Target, a DsrE family protein from a Candidatus Manganitrophaceae bacterium: MKIGILMSTGPEHQNGHTVFALTEAFLATSHEVHLFLMDDGIFHIVKKNKIGIVAKLEKLLSKQMCVSICTQSAEKRGISESETLSGVQWLSQHTLARIVADSDRFLSFGT

Starting nanobody, numbered sequentially along its chain: DVQLQASGGGSVQAGGSLRLSCVASQNISSIPAMGWYRQVPGSQRERVALIGYLFTDYAGSVEGRFTISRDNAKNSIYLQMNNLKPEDSAVYYCRADSGGAYWGQGTQVTVSS

In silico complex, binder last:
């Protein structure tokens, strides 16, 4: 199955642990996963946060997983591409609608 | 490591069309996302078009004129560029996102008015 996941909460929020555990389980059962990060969720892929959740995400990026961020969210927060993990896609906010429409299942994690 | 080779650039008059090709050294069915970027001298590379498992994404300046596609059997992605404008002139780069970002060599596109 194709699984879309939206996370709009930052690394300080409990959702990060749940999202990464679900992602790992979906990949272990051969699902394709697209994790879309927006708002404070983009901080999950900022390099300086490499301890903990960031290190887990780095290990997952080479699997049947796509990790992307909202370009507008990153620009508003002053985050440049050089500050983020490699292999992450910078996408427009309009592409979230396509991810929702094309997913077999869609999960959203906010405040 | 992913090696990428871009081709299909050239010179064309405004209103014309070109099709860029990018061939990967590895099976692209296992590459989560690929795309095209372009660069004019003195500027940063800008995103043109991306393709992944669940999406295509286009820069606003090219939407409706450019189409990205993927052919897993040929390990290739393509950029069909229609209704070309002089401001589309740039070096076009192919990129793959697979555990990191990998870049191909550029191919020059020149659009004369």
């Amino acid at each position: 199955m194709k699984i879309g996941i939206l996370m709009s909460t930052g690394p300080e929020h409990q959702n990060g642990h749940t999202v990464f555990a679900l992602t790992e389980a979906f990949l272990a059962t051969s699902h394709e996963v697209h994790l879309f990060l927006m708002d404070d969720g983009i901080f999950h892929i900022v390099k300086k946060n490499k301890i903990g959740i960031v290190a887990k995400l780095e290990k997952l990026l080479s699997k049947q997983m796509c990790v992307s961020i909202c370009t507008q969210s990153a620009e508003k927060r002053g985050i440049s591409e050089s500050e983020t993990l490699s292999g992450v896609q910078w996408l427009s906010q309009h592409t979230l609608a396509r991810i929702v429409a094309d997913s077999d299942r869609f999960l959203s994690f906010g405040t | 490591d992913v090696q990428l080779q871009a081709s299909g650039g050239g010179s064309v008059q405004a209103g014309g069309s070109l099709r860029l090709s990018c061939v990967a050294s590895q099976n692209i069915s296992s590459i989560p996302a690929m795309g095209w970027y372009r660069q004019v001298p003195g500027s940063q590379r800008e995103r043109v078009a991306l393709i992944g498992y669940l999406f295509t994404d286009y820069a606003g300046s090219v939407e409706g004129r450019f189409t990205i596609s993927r052919d897993n059997a040929k390990n290739s992605i393509y950029l069909q560029m229609n209704n070309l404008k002089p401001e589309d002139s740039a070096v076009y780069y192919c990129r793959a996102d697979s555990g990191g970002a990998y870049w191909g060599q550029g191919t020059q596109v020149t659009v004369s008015s």

All structures and binding outcomes described here came from computation, and none was measured.

## Candidate 1: position 32

The CDR1 swap p.Pro32Asn was predicted to make the nanobody bind more tightly. Proline had rested against target Met65 and Cys66, whereas asparagine only grazed target Gln89. The pose shifted, and binder Ser29 and Tyr53 both reached target Lys63. Removing the rigid proline ring may have let the loop settle differently. This design became the current lead.

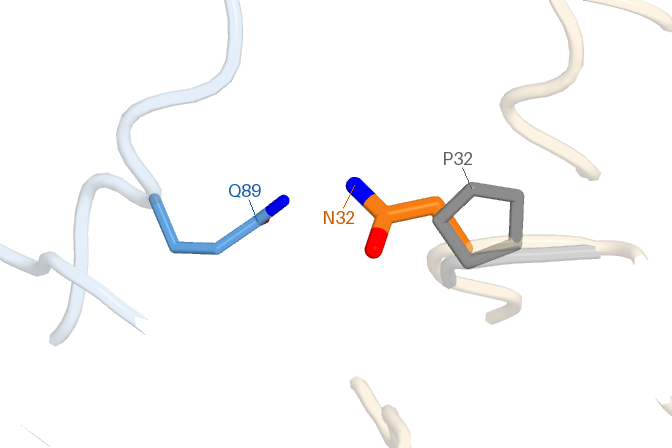
The swap p.Pro32Asn near target Gln89, with the old binder laid onto the new pose, the old side chain gray, the new one orange and target residues blue. The close-ups each come from a single predicted structure, whose polar contacts are dashed; a bond that most other predictions lack is treated as absent in the text.

## Candidate 2: positions 54, 55 and 57

Three CDR2 swaps, p.Leu54Gly, p.Phe55Leu and p.Asp57Gly, were together expected to hurt badly, and no reliable pose emerged. Leu54 had contacted target Glu32, His34 and Cys66, while Phe55 had covered target His34, Cys66, Gln89 and Leu91. Asp57 had hydrogen-bonded to target Ser92 and Thr95. Much packing and polar bonding was removed at once, so no single swap could be blamed.

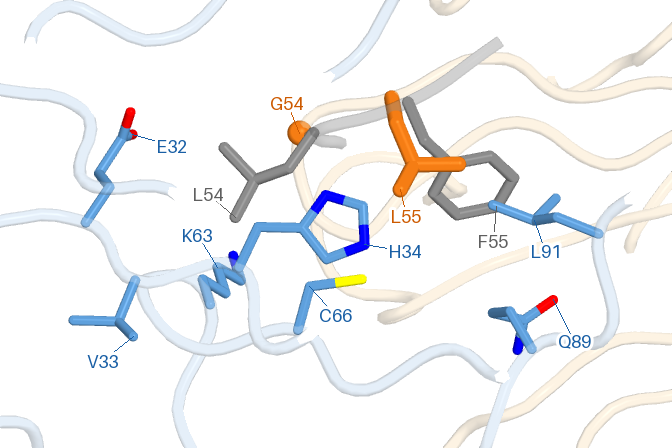
The swaps p.Phe55Leu and p.Leu54Gly, with target residues including His34, Cys66, Gln89 and Leu91.

## Candidate 3: position 101

With p.Ala101Ile in CDR3, predicted binding was weaker. Alanine had made no consistent contact, and isoleucine merely brushed target Glu81, a poor partner for a hydrocarbon side chain. Binder Arg95 gained a salt bridge to that glutamate, but CDR2 lost contacts with target His34, Ser92 and Arg98, which may have outweighed it.

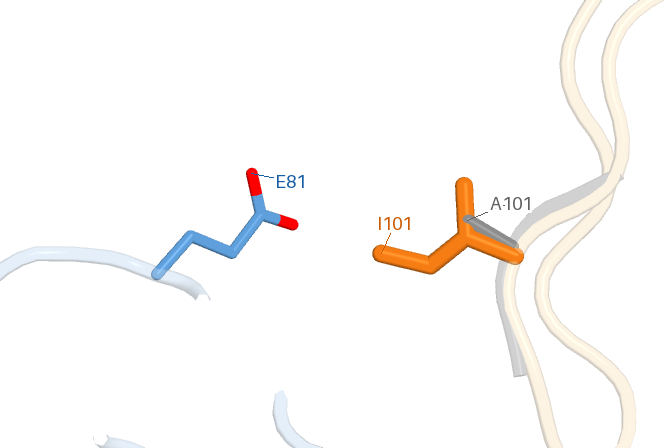
The swap p.Ala101Ile near target Glu81, with the old binder laid onto the new pose.

## Candidate 4: position 29

The CDR1 swap p.Ser29Glu left predicted binding essentially unchanged. Serine had hydrogen-bonded through its backbone to target Lys63. Glutamate offered a complementary charge but hardly reached the lysine, and the current lead was kept.

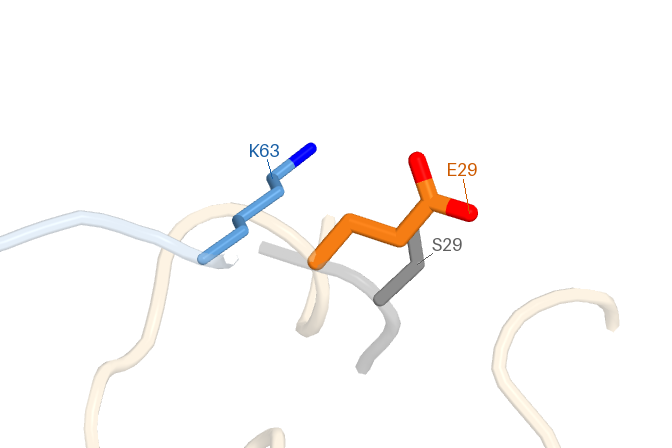
The swap p.Ser29Glu beside target Lys63.

## Candidate 5: positions 29 and 54

Combining p.Ser29Phe in CDR1 with p.Leu54Gly in CDR2 gave much weaker predicted binding, with no trustworthy pose. Ser29 had bonded to target Lys63, and Leu54 had lain against target Glu32 and Cys66 with a backbone bond to His34. Glycine at 54 had now featured in two large setbacks, perhaps by loosening CDR2, but the bulky phenylalanine could also have been responsible.

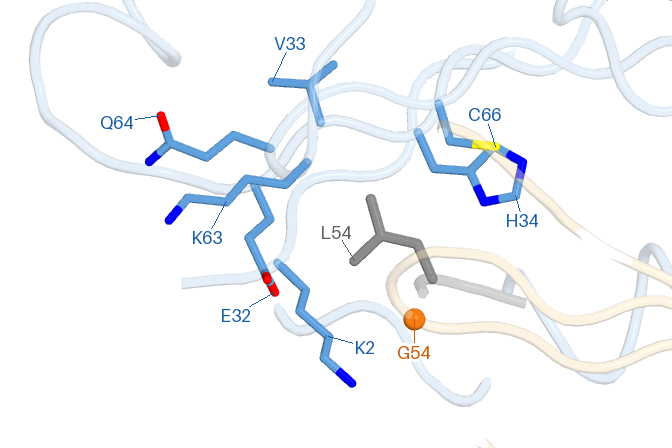
The swap p.Leu54Gly, with target residues including Glu32, His34 and Cys66.

## Candidate 6: positions 30 and 33

A candidate carrying p.Ser30Asp and p.Ala33Ser, both in CDR1, was predicted to bind more tightly. Ser30 had only skimmed target Lys63, and aspartate formed a salt bridge with it. Position 33 stayed in faint contact with target Gln89. The new charge pair was the likelier explanation, although neither swap was tested alone. Both entered the current lead.

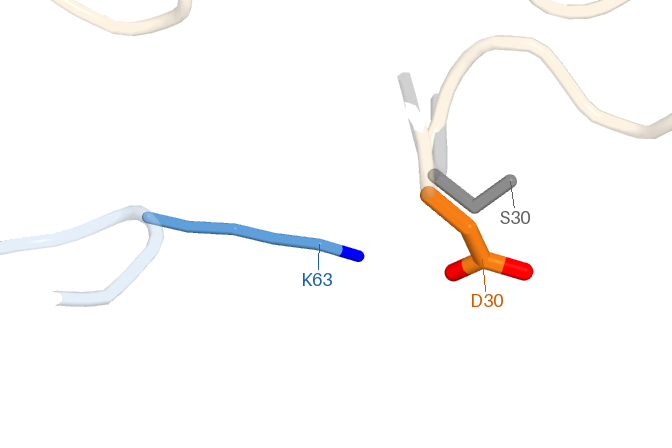
The swap p.Ser30Asp beside target Lys63.

## Candidate 7: position 29

On this new background, p.Ser29Glu was expected neither to help nor to hurt. Glutamate kept the backbone hydrogen bond that serine had made to target Lys63, a bond that required no particular side chain. Ser29 was retained.

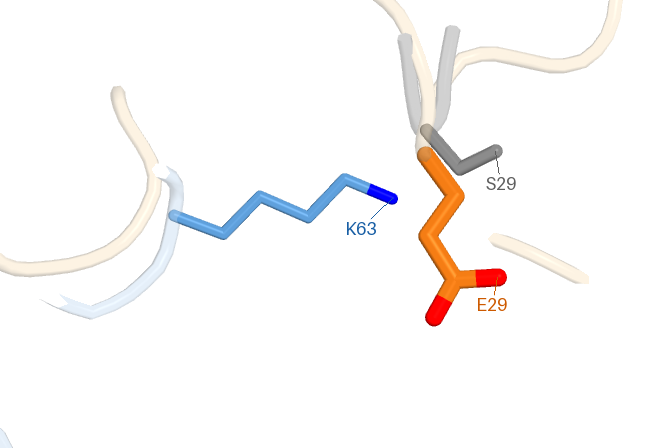
The swap p.Ser29Glu next to target Lys63.

## Candidate 8: positions 29, 30 and 57

Predicted binding was far weaker with p.Ser29Asp and p.Asp30Glu in CDR1 plus p.Asp57Gly in CDR2, and the complex could not be modelled with confidence. Ser29 and Asp30 had both held target Lys63. Asp57 had packed against target Leu91, hydrogen-bonded to Ser92 and Thr95, and formed a salt bridge with Arg98. CDR1 remained acidic, whereas glycine could replace none of the Asp57 side-chain bonds, making that swap the main, though unproven, suspect.

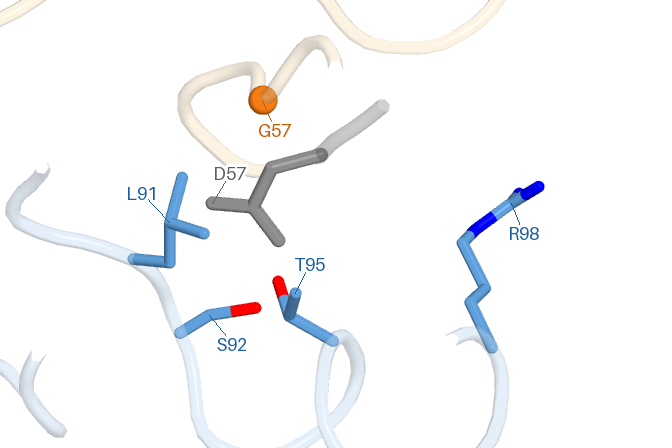
The swap p.Asp57Gly, with target Leu91, Ser92, Thr95 and Arg98.

## Candidate 9: position 56

The CDR2 swap p.Thr56Ser was expected to hurt severely, leaving no dependable pose. Threonine had only lightly touched target Thr95 and Arg98, so its contacts did not explain the loss. Serine lacks just one methyl group, and that branch may have helped shape the loop between binder Phe55 and Asp57.

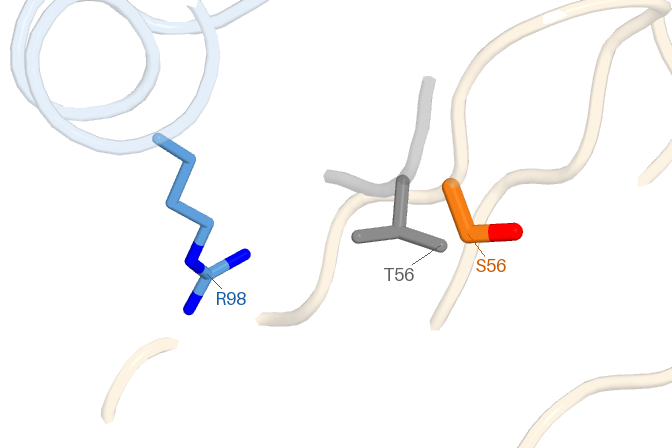
The swap p.Thr56Ser near target Arg98.

## Candidate 10: position 53

With p.Tyr53Ile in CDR2, the nanobody was predicted to bind much more weakly. Both side chains packed against target Lys63, but binder Ser29 lost its bond to that lysine and binder Leu54 lost contact with target Gln64. A flat aromatic ring may have supported the lysine's long side chain, and the neighboring loops, better than branched isoleucine did.

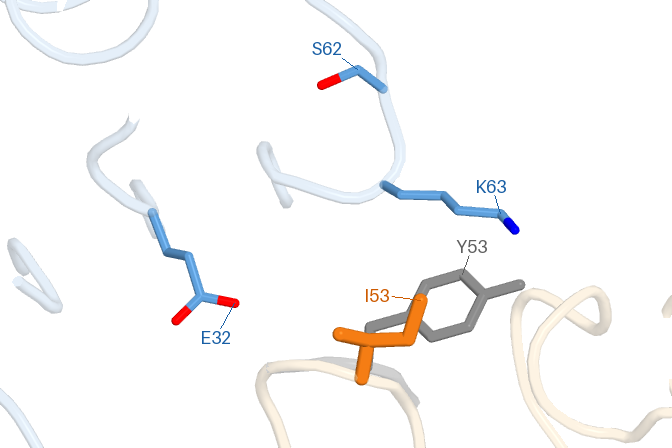
The swap p.Tyr53Ile, with target Glu32, Ser62 and Lys63.

## Candidate 11: position 50

Predicted binding became stronger with p.Leu50Ser in CDR2. Leucine had made only glancing contact with the target strand running from Gln89 to Leu91, whereas serine hydrogen-bonded to Gln89. The pose shifted, bringing framework Tyr37 and Arg47 of the binder into a hydrogen bond and a salt bridge, respectively, with target Glu81. Binder Asn32 also bonded to the backbone of target Gly87, while a few contacts, including the Ser29 bond to target Lys63, disappeared. The small polar side chain probably both suited the glutamine and made room for this arrangement. The candidate took over as the current lead.

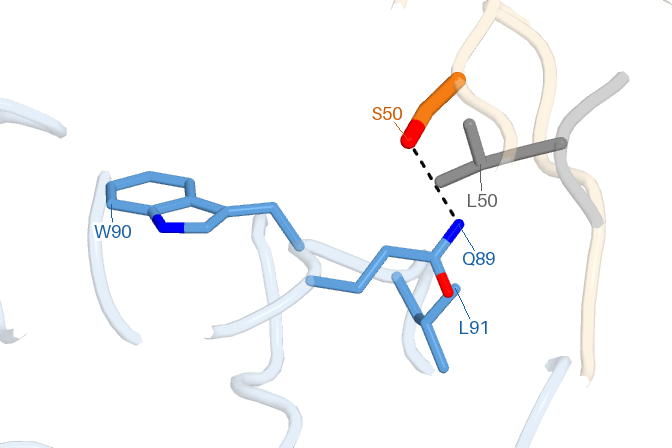
The swap p.Leu50Ser, with target Gln89, Trp90 and Leu91.

## Candidate 12: position 29

In the shifted pose, p.Ser29Glu made no appreciable difference to predicted binding. Serine had scarcely touched target Lys63, and glutamate formed a salt bridge with it. With binder Asp30 already nearby, a second acid may have had little to add. The swap was not kept.

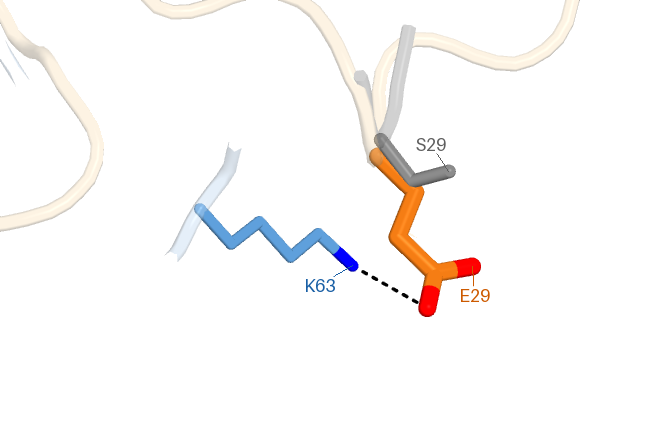
The swap p.Ser29Glu alongside target Lys63.

## Candidate 13: positions 29 and 95

Pairing p.Ser29Glu in CDR1 with p.Arg95Lys in CDR3 also left predicted binding about level. Glu29 turned a faint contact with target Lys63 into packing and a salt bridge, while Lys95 preserved arginine's salt bridge to target Glu81. Binder Asp57 lost its charge pairing with target Arg98. Either basic residue seemed adequate at 95, and the current lead stood.

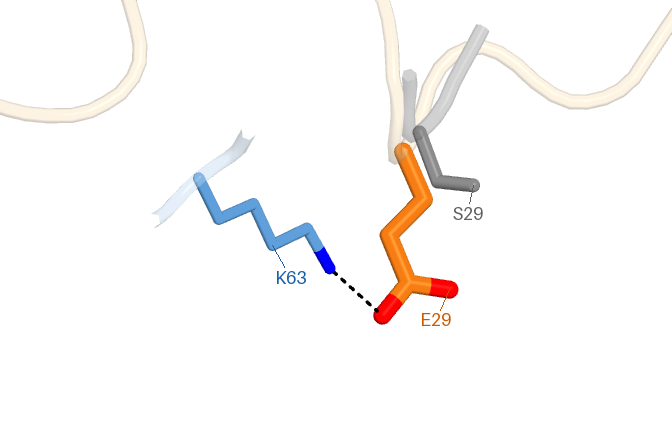
The swap p.Ser29Glu with target Lys63.

## Candidate 14: positions 54, 95 and 99

Together, p.Leu54Ser in CDR2 and p.Arg95Lys and p.Gly99Arg in CDR3 were expected to help. Ser54 gave up leucine's packing on target His34 and Cys66, and Lys95 kept the salt bridge to target Glu81. Arg99 only grazed target Ser86, to which glycine had made a backbone bond.

The new contacts lay elsewhere: binder Ser33 bonded to the backbone of target Val88, binder Arg47 to target Thr71, and the backbone of binder Ser98 to that of target Gly87. Binder Asn32 and Gly100 lost their bonds to the same target loop. The gain could not be assigned to one swap, but leucine at 54 was evidently dispensable here. All three were carried into the current lead.

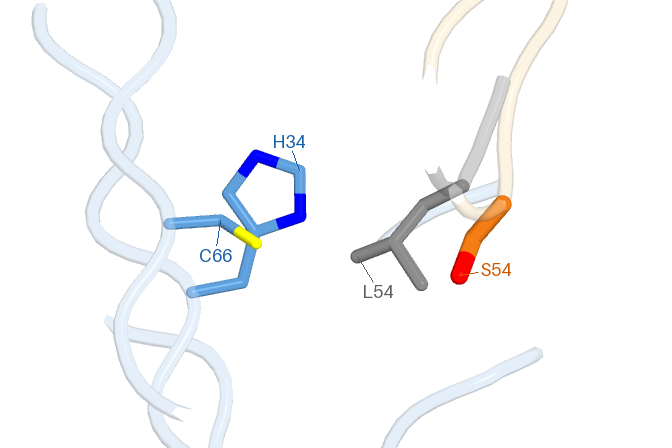
The swap p.Leu54Ser, with target His34 and Cys66.

## Candidate 15: positions 50 and 95

The reversions p.Ser50Leu in CDR2 and p.Lys95Arg in CDR3 made predicted binding much weaker. Leucine lost serine's hydrogen bond to target Gln89, and the pose moved. Arg95 made no lasting contact where lysine had paired with target Glu81, and binder Tyr37 also let go of that glutamate. Arginine had formed this salt bridge when Ser50 was present, so the bulkier leucine was the more plausible cause.

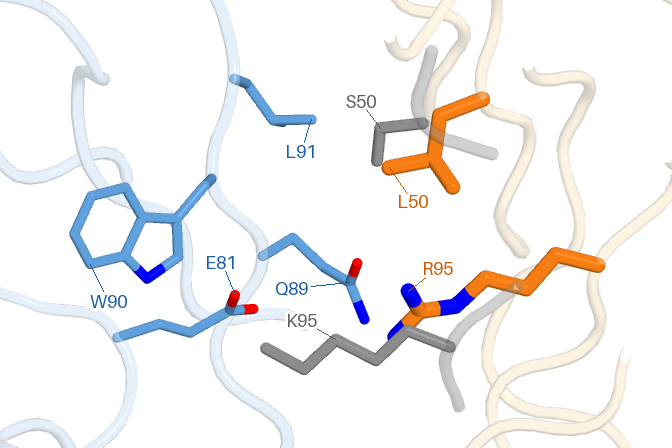
The swaps p.Ser50Leu and p.Lys95Arg, with target Glu81, Gln89, Trp90 and Leu91.

## Candidate 16: positions 52, 53 and 98

A candidate with p.Gly52Ser and p.Tyr53Phe in CDR2 and p.Ser98Arg in CDR3 was predicted to bind far more weakly. Ser52 strengthened a marginal contact with target Gln89 into packing and a hydrogen bond. However, Phe53 kept only target Lys63 of tyrosine's two partners, losing Cys66, and binder Arg98 lacked serine's backbone bond to target Gly87. Binder Asp30 also lost its salt bridge to target Lys63. These losses may have outweighed the new bonds, though the three effects could not be separated.

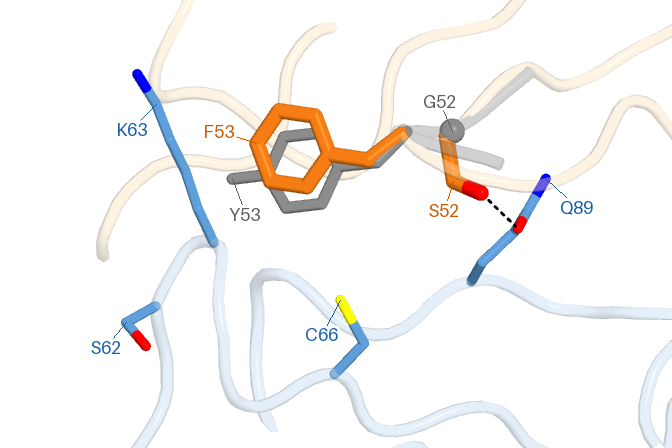
The swaps p.Tyr53Phe and p.Gly52Ser, with target Ser62, Lys63, Cys66 and Gln89.

## Candidate 17: position 97

Predicted binding held roughly steady with p.Asp97Gly in CDR3. Aspartate had packed on target Ser86 and bonded to the backbone of Gly87, while glycine barely reached either. New packing of binder Ser33 on target Gly87 and binder Tyr53 on target Ser62 may have compensated. Asp97 stayed in the current lead.

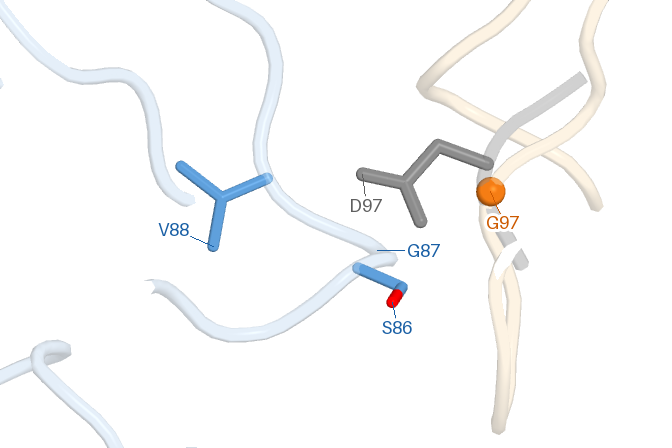
The swap p.Asp97Gly, with target Ser86, Gly87 and Val88.

## The resulting design and the target's preferences

Candidate 14 was the best overall, with a confidently modelled interface and far stronger predicted binding than the starting nanobody. It carried p.Ser30Asp, p.Pro32Asn, p.Ala33Ser, p.Leu50Ser, p.Leu54Ser, p.Arg95Lys and p.Gly99Arg.

Final sequence: DVQLQASGGGSVQAGGSLRLSCVASQNISDINSMGWYRQVPGSQRERVASIGYSFTDYAGSVEGRFTISRDNAKNSIYLQMNNLKPEDSAVYYCKADSRGAYWGQGTQVTVSS

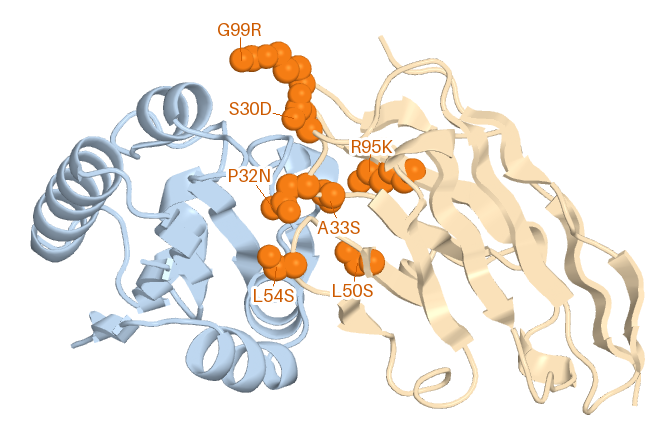
The whole final complex, with the target pale blue, the binder pale orange and side chains that differ from the start as orange spheres.

The predictions favored a CDR2 core of Phe55, Thr56 and Asp57. The aromatic ring at 55 packed between target strand residues His34 and Leu91 and helix residues Thr95, Arg98, Ile99 and Asp102, while the acid at 57 hydrogen-bonded to target Ser92 and Thr95. Small, polar Ser50 suited target Gln89, and Tyr53 suited target Lys63 and Cys66.

Around this core, the predictions favored complementary charges: an acid at binder position 30 for target Lys63, and a base at 95, joined by framework Arg47 and Tyr37, for target Glu81. Binder Ser33, Asp97 and Ser98 bonded to the backbone of the target loop at Gly87 and Val88, although Asp97 was replaceable. An extra acid at binder position 29 brought no predicted benefit.

The clearest binder residues to avoid, according to the predictions, were serine at 56, isoleucine at 53, leucine at 50 and, less severely, isoleucine at 101. Glycine at 54 or 57 also looked risky, though each was only tried alongside other swaps.